Interviewer: The target is a bacterial acylphosphatase: MATTRAHIVVSGRVQGVFYRYSAVEEATRLGLSGWVKNLRDGRVEAVAEGERDAVERFVEWCRRGPPSAHVEKLDVDWEAPTGEFRGFETRY

The starting binder is a nanobody, numbered sequentially rather than by an antibody scheme: EVQLVESGGGLVQAGGSLRLFCAASGFTVSGAIFAWLRQAPGKRREWVALILADDSLWYADSVKDRFTISRDNAKNTVSLQMNSLKPEDTAIYFCARDGRNEEVLWGQGTQVTVSS

A model of the two together, with the target as the first chain:
């Protein structure tokens, strides 16, 4: 089973629209670990780690977000997994 | 103190109507994004309705044309009018607001039970 890690940055109307809450729910459903946070410049940043198909599904979800969000751009960098995370949580 | 309190739930016959209320304290409802979500026994919490900052509305397909979300700035409430209720609508209904730099603010939930 291939484990991978994605570093994701989301641009658009993505803060204050339930994006972080929805990301935690989706990543948890997919069995992923990592985190999501709001950046001071208005973007959302996430790191997701786990089984490759699950991480790919999470990235695809990030392109849409919750119904309240309007995603304009998604930047994804694939990285070597570290195994450092337990569960998926919001960071501040 | 900032909080949301839901009310208006109860037991209703299939085909009936209920109106849920979400009262905000510690902040105003105008310009904020609110959601109603629900959780049925043994199921995941799901989106029901959203009212955006500009009063644009979104509804889940399962409730479209039966439910109406609205904002009352004078009473500082958000409400959910539920018509043509079905047993499948039975759930705990939650009101929520995303705080941008805070955790989502949740109410405690109100039970809606629709009997056949």
């Amino acid at each position: 089973m291939a484990t991978t890690r994605a570093h994701i940055v989301v641009s658009g109307r993505v803060q204050g629209v339930f994006y972080r809450y929805s990301a935690v729910e989706e990543a948890t459903r997919l069995g992923l670990s990592g985190w999501v946070k709001n950046l001071r410049d208005g973007r959302v940043e996430a790191v997701a780690e786990g089984e490759r198909d699950a991480v790919e599904r999470f990235v695809e979800w990030c392109r849409r977000g919750p119904p309240s969000a309007h995603v304009e751009k998604l930047d994804v960098d694939w990285e070597a997994p570290t195994g450092e995370f337990r569960g998926f949580e919001t960071r501040y | 103190e900032v909080q949301l309190v839901e009310s208006g739930g109860g037991l209703v016959q299939a085909g009936g109507s209920l109106r849920l209320f979400c009262a905000a304290s510690g902040f105003t409802v105008s310009g904020a994004i609110f959601a109603w979500l629900r959780q049925a026994p043994g199921k995941r919490r799901e989106w029901v309705a959203l009212i955006l900052a500009d009063d644009s509305l979104w509804y889940a397909d399962s409730v479209k044309d039966r439910f109406t979300i609205s904002r009352d700035n004078a009473k500082n409430t958000v409400s959910l009018q539920m018509n043509s209720l079905k047993p499948e609508d039975t759930a705990i209904y939650f009101c929520a607001r995303d705080g941008r730099n805070e955790e989502v603010l949740w109410g405690q939930g109100t039970q809606v039970t629709v009997s056949s």

Where do they meet?

Designer: The site takes in the target's loop from Gln15 to Phe18, the helix carrying Arg20 and Tyr21, and a second loop from Pro66 to Ser68. The nanobody covers it with all three CDRs and some framework residues. Every structure and outcome here is a computed prediction, not a laboratory measurement.

Interviewer: What happens with the binder changes Ala35→Asn/Asp98→Glu?

Designer: Ala35 in CDR1 touches the target's Phe18. Asp98 in CDR3 lies against the target's Gly16 and Phe18, hydrogen-bonds to the backbone of Val17 and Phe18, and forms a salt bridge with Arg20. The modelled interface deteriorates sharply. Glu98 keeps the salt bridge but loses the Val17 bond, and the binder's Ile33 and Trp47 come off Phe18. Both new side chains may be too large, though their effects cannot be separated.

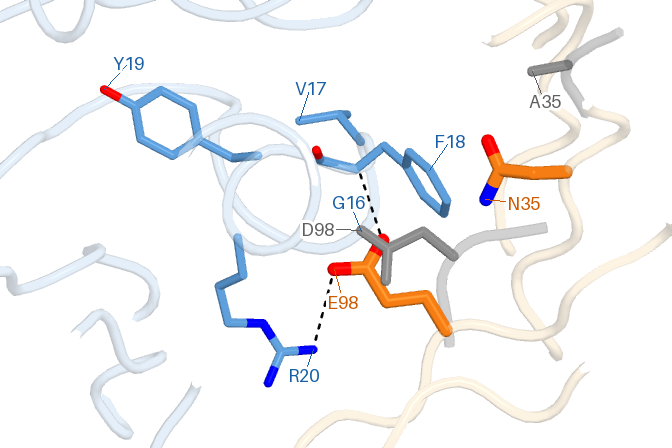
Ala35→Asn/Asp98→Glu beside target residues Gly16 to Arg20, with old side chains gray, new ones orange and the target's residues blue. Each close-up shows one of several predicted models, with close polar atoms joined by dashes; a bond that most other predictions lack is treated as absent in the text.

Interviewer: And Asp98→Tyr/Glu103→Trp?

Designer: Along with that aspartate, this replaces CDR3's Glu103, whose backbone hydrogen-bonds to the target's Tyr92. The mutant comes out far behind the starting design in the prediction. It has no reliable placement on the target, so there are no new contacts to interpret.

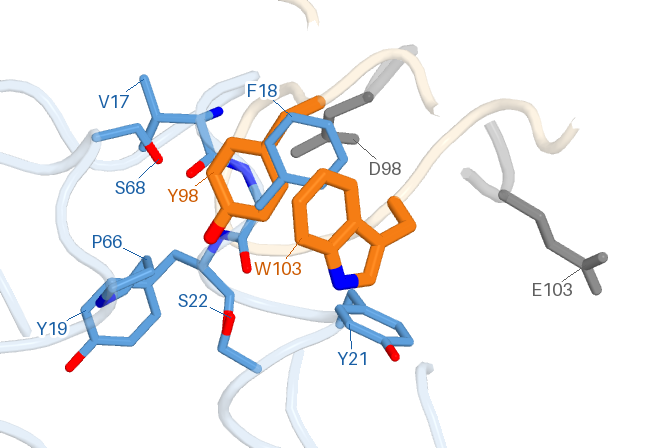
Asp98→Tyr/Glu103→Trp laid onto the earlier design's pose, with target residues including Phe18, Tyr21 and Pro66.

Interviewer: How about Trp58→Leu/Arg100→Lys?

Designer: Trp58 in CDR2 rests on the target's Pro67. Arg100 in CDR3 touches and hydrogen-bonds to the target's Gln15, while its backbone bonds to Arg20 and Asn38. The pair is predicted to be harmless, with no gain. Leu58 still reaches Pro67, and Lys100 loses the Gln15 hydrogen bond but keeps the backbone bonds, which may matter more.

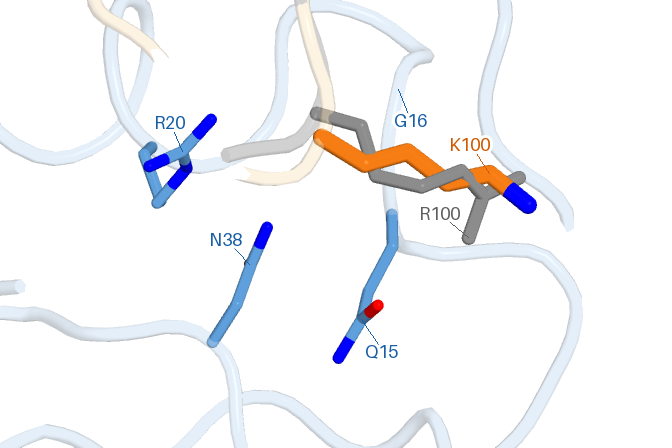
Arg100→Lys with the target's Gln15, Gly16, Arg20 and Asn38.

Interviewer: What does Arg100→Glu do?

Designer: It reverses the charge next to the target's Gln15, and the predicted effect is neutral. Glu100 touches Gln15 without the hydrogen bond, and the backbone bonds persist. This position seems to work mainly through its main chain.

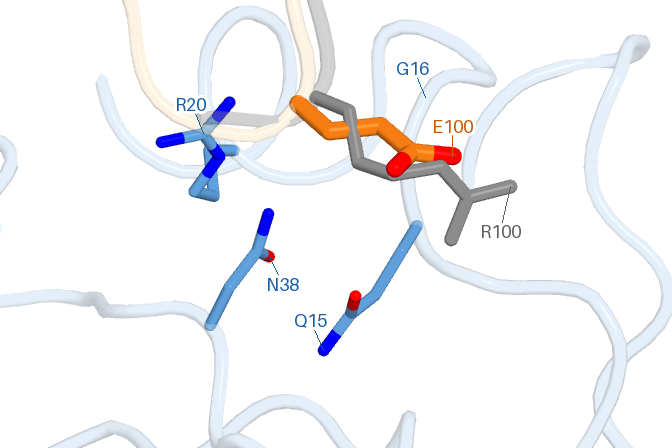
Arg100→Glu beside the target's Gln15, Gly16, Arg20 and Asn38.

Interviewer: And Trp58→Leu/Asn101→Val?

Designer: Trp58 sits on the target's Pro67, while Asn101 in CDR3 only grazes the target's Arg20 and Tyr92. The mutant comes out about level in the prediction. Leu58 again covers the proline, Val101 makes a backbone hydrogen bond to Arg20, and the binder's Glu103 loses its bond to Tyr92. Small gains and losses may cancel.

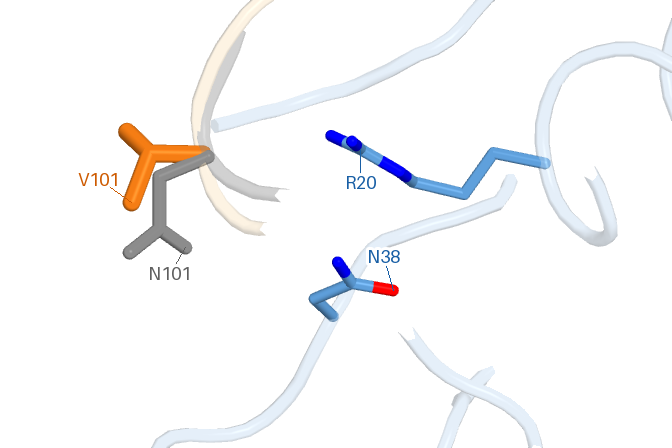
Asn101→Val with the target's Arg20 and Asn38.

Interviewer: What about Asp98→Tyr alone?

Designer: The aspartate holds the target's loop backbone and Arg20. Replacing it is predicted to be very damaging, and no dependable pose emerges. A bulky, neutral ring probably cannot stand in for a small carboxylate that accepts backbone hydrogen bonds and pairs with arginine.

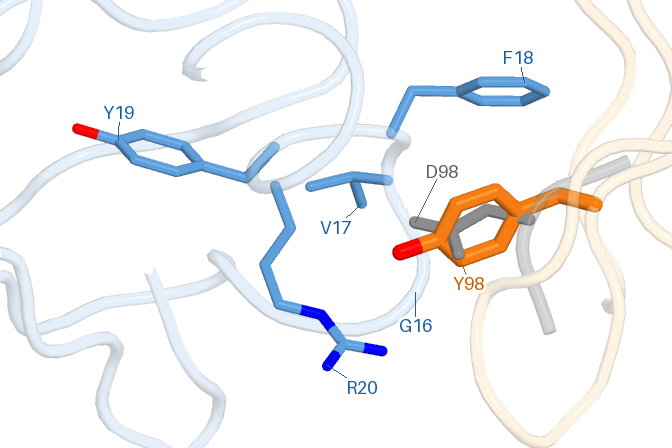
Asp98→Tyr with target residues Gly16 to Arg20.

Interviewer: And Leu50→Met/Asp98→Tyr?

Designer: This also changes Leu50 in CDR2, which touches the target's Phe18, Pro67 and Ser68. The predicted effect is strongly negative, and the placement is again uncertain. Tyr98 does that by itself, so the mutant says little about methionine.

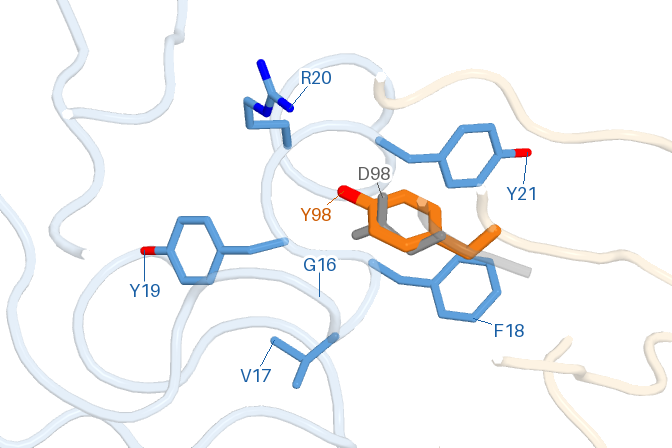
Asp98→Tyr with target residues Gly16 to Tyr21.

Interviewer: How does Asp98→Ile fare?

Designer: It puts a branched hydrocarbon where the aspartate bonds to the target's Val17, Phe18 and Arg20. The modelled interface deteriorates greatly. Ile98 touches Phe18 but makes none of those polar bonds. New salt bridges, from the binder's Asp54 and Glu102 to the target's Arg13 and Arg20 respectively, apparently cannot compensate. The starting sequence remains the best design so far.

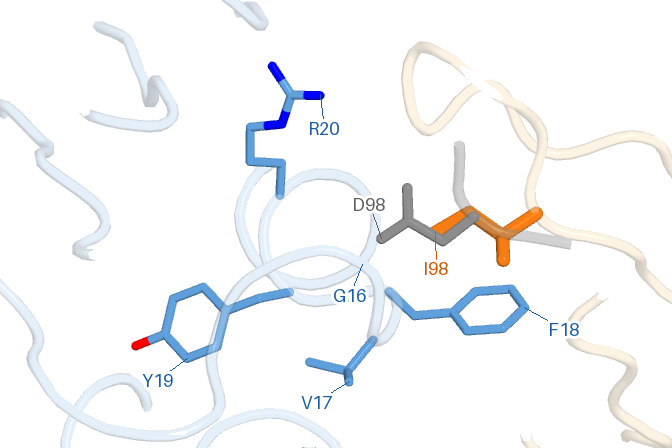
Asp98→Ile beside target residues Gly16 to Arg20.

Interviewer: What about Leu52→Phe/Arg100→Val?

Designer: Leu52 in CDR2 touches the target's Ser68, and Arg100's side chain meets the target's Gln15. This mutant comes out ahead in the prediction, and both changes are carried forward. Phe52 reaches the target's Arg13 as well as Ser68, while Val100 gives up Gln15 but keeps its backbone bonds. The ring may add useful packing, or valine may favor an extended backbone, but neither change is isolated.

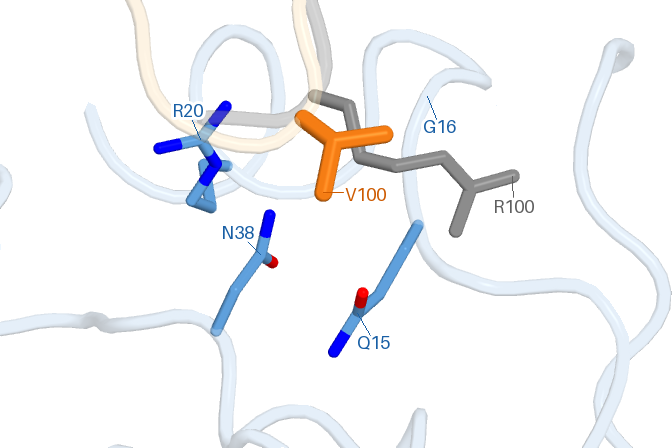
Arg100→Val with the target's Gln15, Gly16, Arg20 and Asn38.

Interviewer: On that background, what does Asn101→Asp do?

Designer: Asn101 has only glancing contact with the target's Arg20 and Tyr92. The change is predicted to be tolerated, without benefit, and is not kept. Asp101 stays just as peripheral, presumably too far out to pair with Arg20.

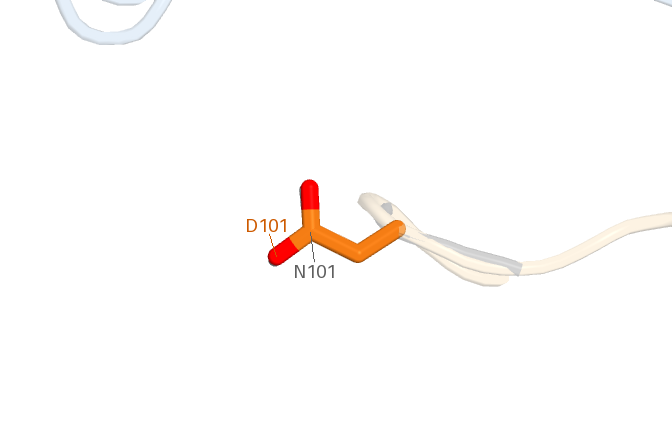
Asn101→Asp, with no target residue near enough to draw.

Interviewer: And Leu50→Tyr/Phe52→Leu?

Designer: Leu50 now lies on the target's Pro67 and Ser68, and Phe52 on its Arg13 and Ser68. In the prediction, the mutant falls far behind the best design so far. Tyr50 adds a hydrogen bond to the Pro67 backbone, but Leu52 hardly reaches the target. Tyrosine's bulk, the loss of the ring at 52, or both may outweigh the new bond.

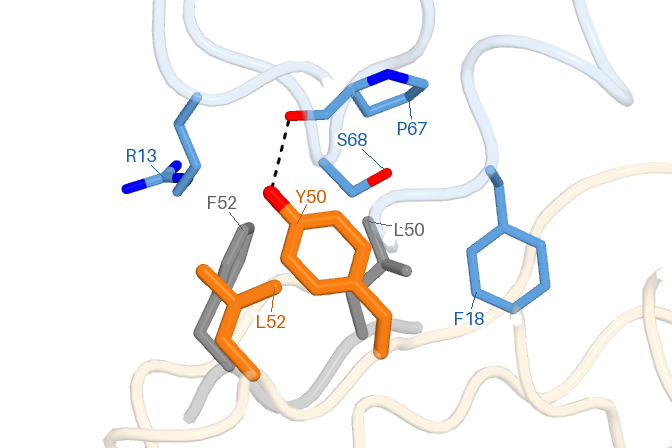
Leu50→Tyr/Phe52→Leu with the target's Arg13, Phe18, Pro67 and Ser68.

Interviewer: What happens with Val104→Asp?

Designer: Val104 in CDR3 nestles against the target's Phe18 and Tyr21. The change is predicted to be very harmful. Asp104 gains a salt bridge with the target's Arg20 but leaves both rings, and the binder's Gly99 and Glu103 lose backbone hydrogen bonds. A charge seems a poor trade for nonpolar packing on this aromatic patch.

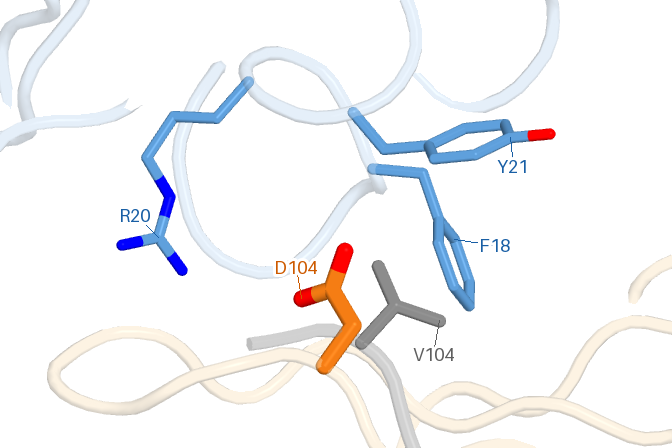
Val104→Asp beside the target's Phe18, Arg20 and Tyr21.

Interviewer: How about Ile33→Leu?

Designer: In the best design so far, Ile33 in CDR1 touches the target's Val17. The modelled interface improves, and the change is kept. Leu33 meets the target's Phe18, and the framework's Trp47 gains contact with the target's Pro66. The two side chains are the same size, so leucine's different branching probably fits better here.

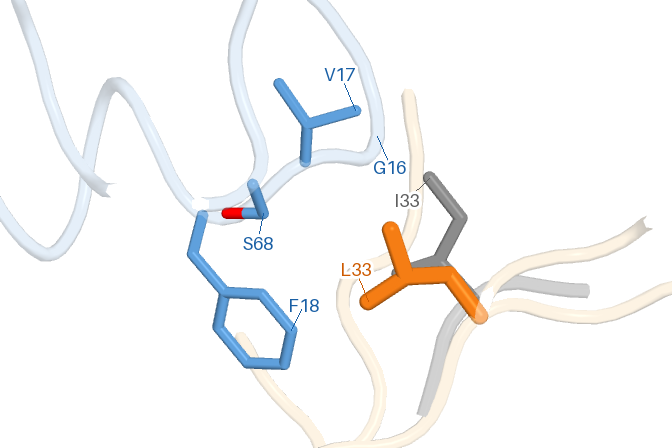
Ile33→Leu with the target's Gly16, Val17, Phe18 and Ser68.

Interviewer: And Gly99→Arg/Asn101→Asp?

Designer: Gly99 in CDR3 bonds through its backbone to the target's Arg20, and Asn101 skims Arg20 and Tyr92. The predicted effect is positive, so both changes are carried forward. Their contacts stay the same and do not explain the gain. Replacing glycine might stiffen the loop, but although Asp101 is neutral alone in an earlier design, Arg99 never appears without it.

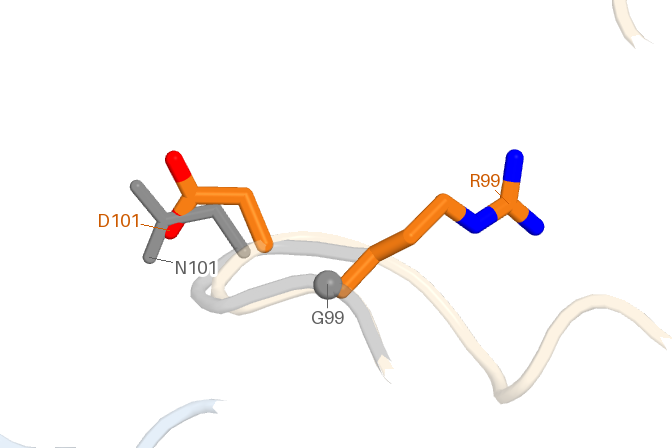
Gly99→Arg/Asn101→Asp, with no target residue close enough to show.

Interviewer: What does Ala96→Ile do?

Designer: Ala96 in CDR3 sits against the target's Phe18. The change is predicted to be highly damaging. Ile96 still touches the ring, and the framework's Arg45 gains bonds to the target's Tyr21 and Glu25, but the binder's Val100 loses its backbone bonds to Arg20 and Asn38. The extra bulk probably shifts the nanobody and pulls part of CDR3 away.

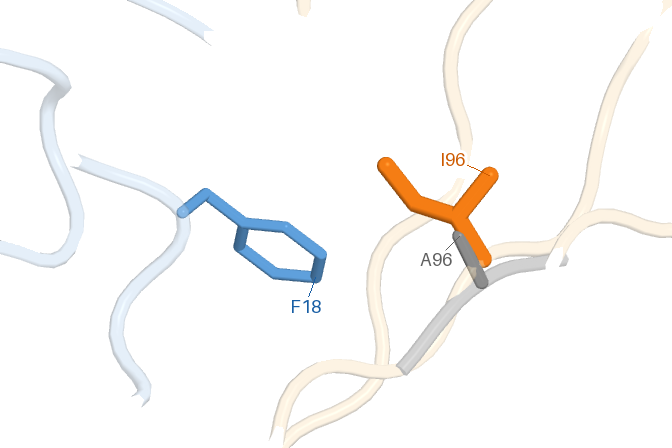
Ala96→Ile beside the target's Phe18.

Interviewer: And Phe34→Ile?

Designer: Phe34 in CDR1 makes no consistent contact with the target. The predicted effect is neutral, and the change is not kept. Ile34 makes none either, probably because this position faces into the nanobody.

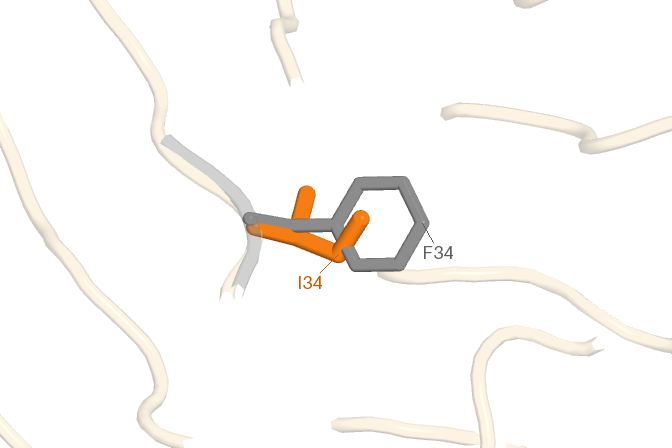
Phe34→Ile, with no target residue within drawing range.

Interviewer: Which design is best overall?

Designer: The one carrying Ile33→Leu/Leu52→Phe/Gly99→Arg/Arg100→Val/Asn101→Asp. It comes out far ahead of the start in the prediction, with a confidently modelled interface.

Its sequence is: EVQLVESGGGLVQAGGSLRLFCAASGFTVSGALFAWLRQAPGKRREWVALIFADDSLWYADSVKDRFTISRDNAKNTVSLQMNSLKPEDTAIYFCARDRVDEEVLWGQGTQVTVSS

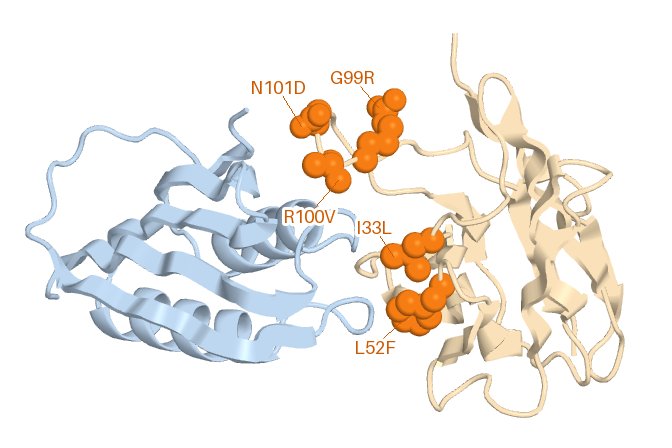
The whole final complex, with the target pale blue, the binder pale orange and side chains that differ from the start as orange spheres.

Interviewer: So what does this target want from a binder?

Designer: The predictions favor a close nonpolar fit around the target's Phe18, supplied by the binder's Leu33, Ala35, Trp47, Ala96 and Val104. Leucine suits 33 better than isoleucine, position 96 does better small, and 104 does better hydrophobic.

Beside that pocket they favor Asp98, whose short carboxylate reaches both the target's loop backbone and Arg20. Every mutant that replaces it falls far behind. The stretch of CDR3 that follows bonds to the target's Arg20, Asn38 and Tyr92 through its backbone, which may be why positions 100 and 101 accept varied side chains.

Over the target's Pro67 and Ser68, the favored design has hydrophobic Leu50, Phe52 and Trp58, with leucine tolerated at 58. The gains involving Phe52 with Val100, and Arg99 with Asp101, are supported only as pairs.

The predictions argue against bulk at 96, a negative charge at 104, and Tyr50 combined with Leu52. An extra salt bridge or hydrogen bond is not expected to pay if it costs the packing around the target's Phe18 or the backbone bonds along CDR3.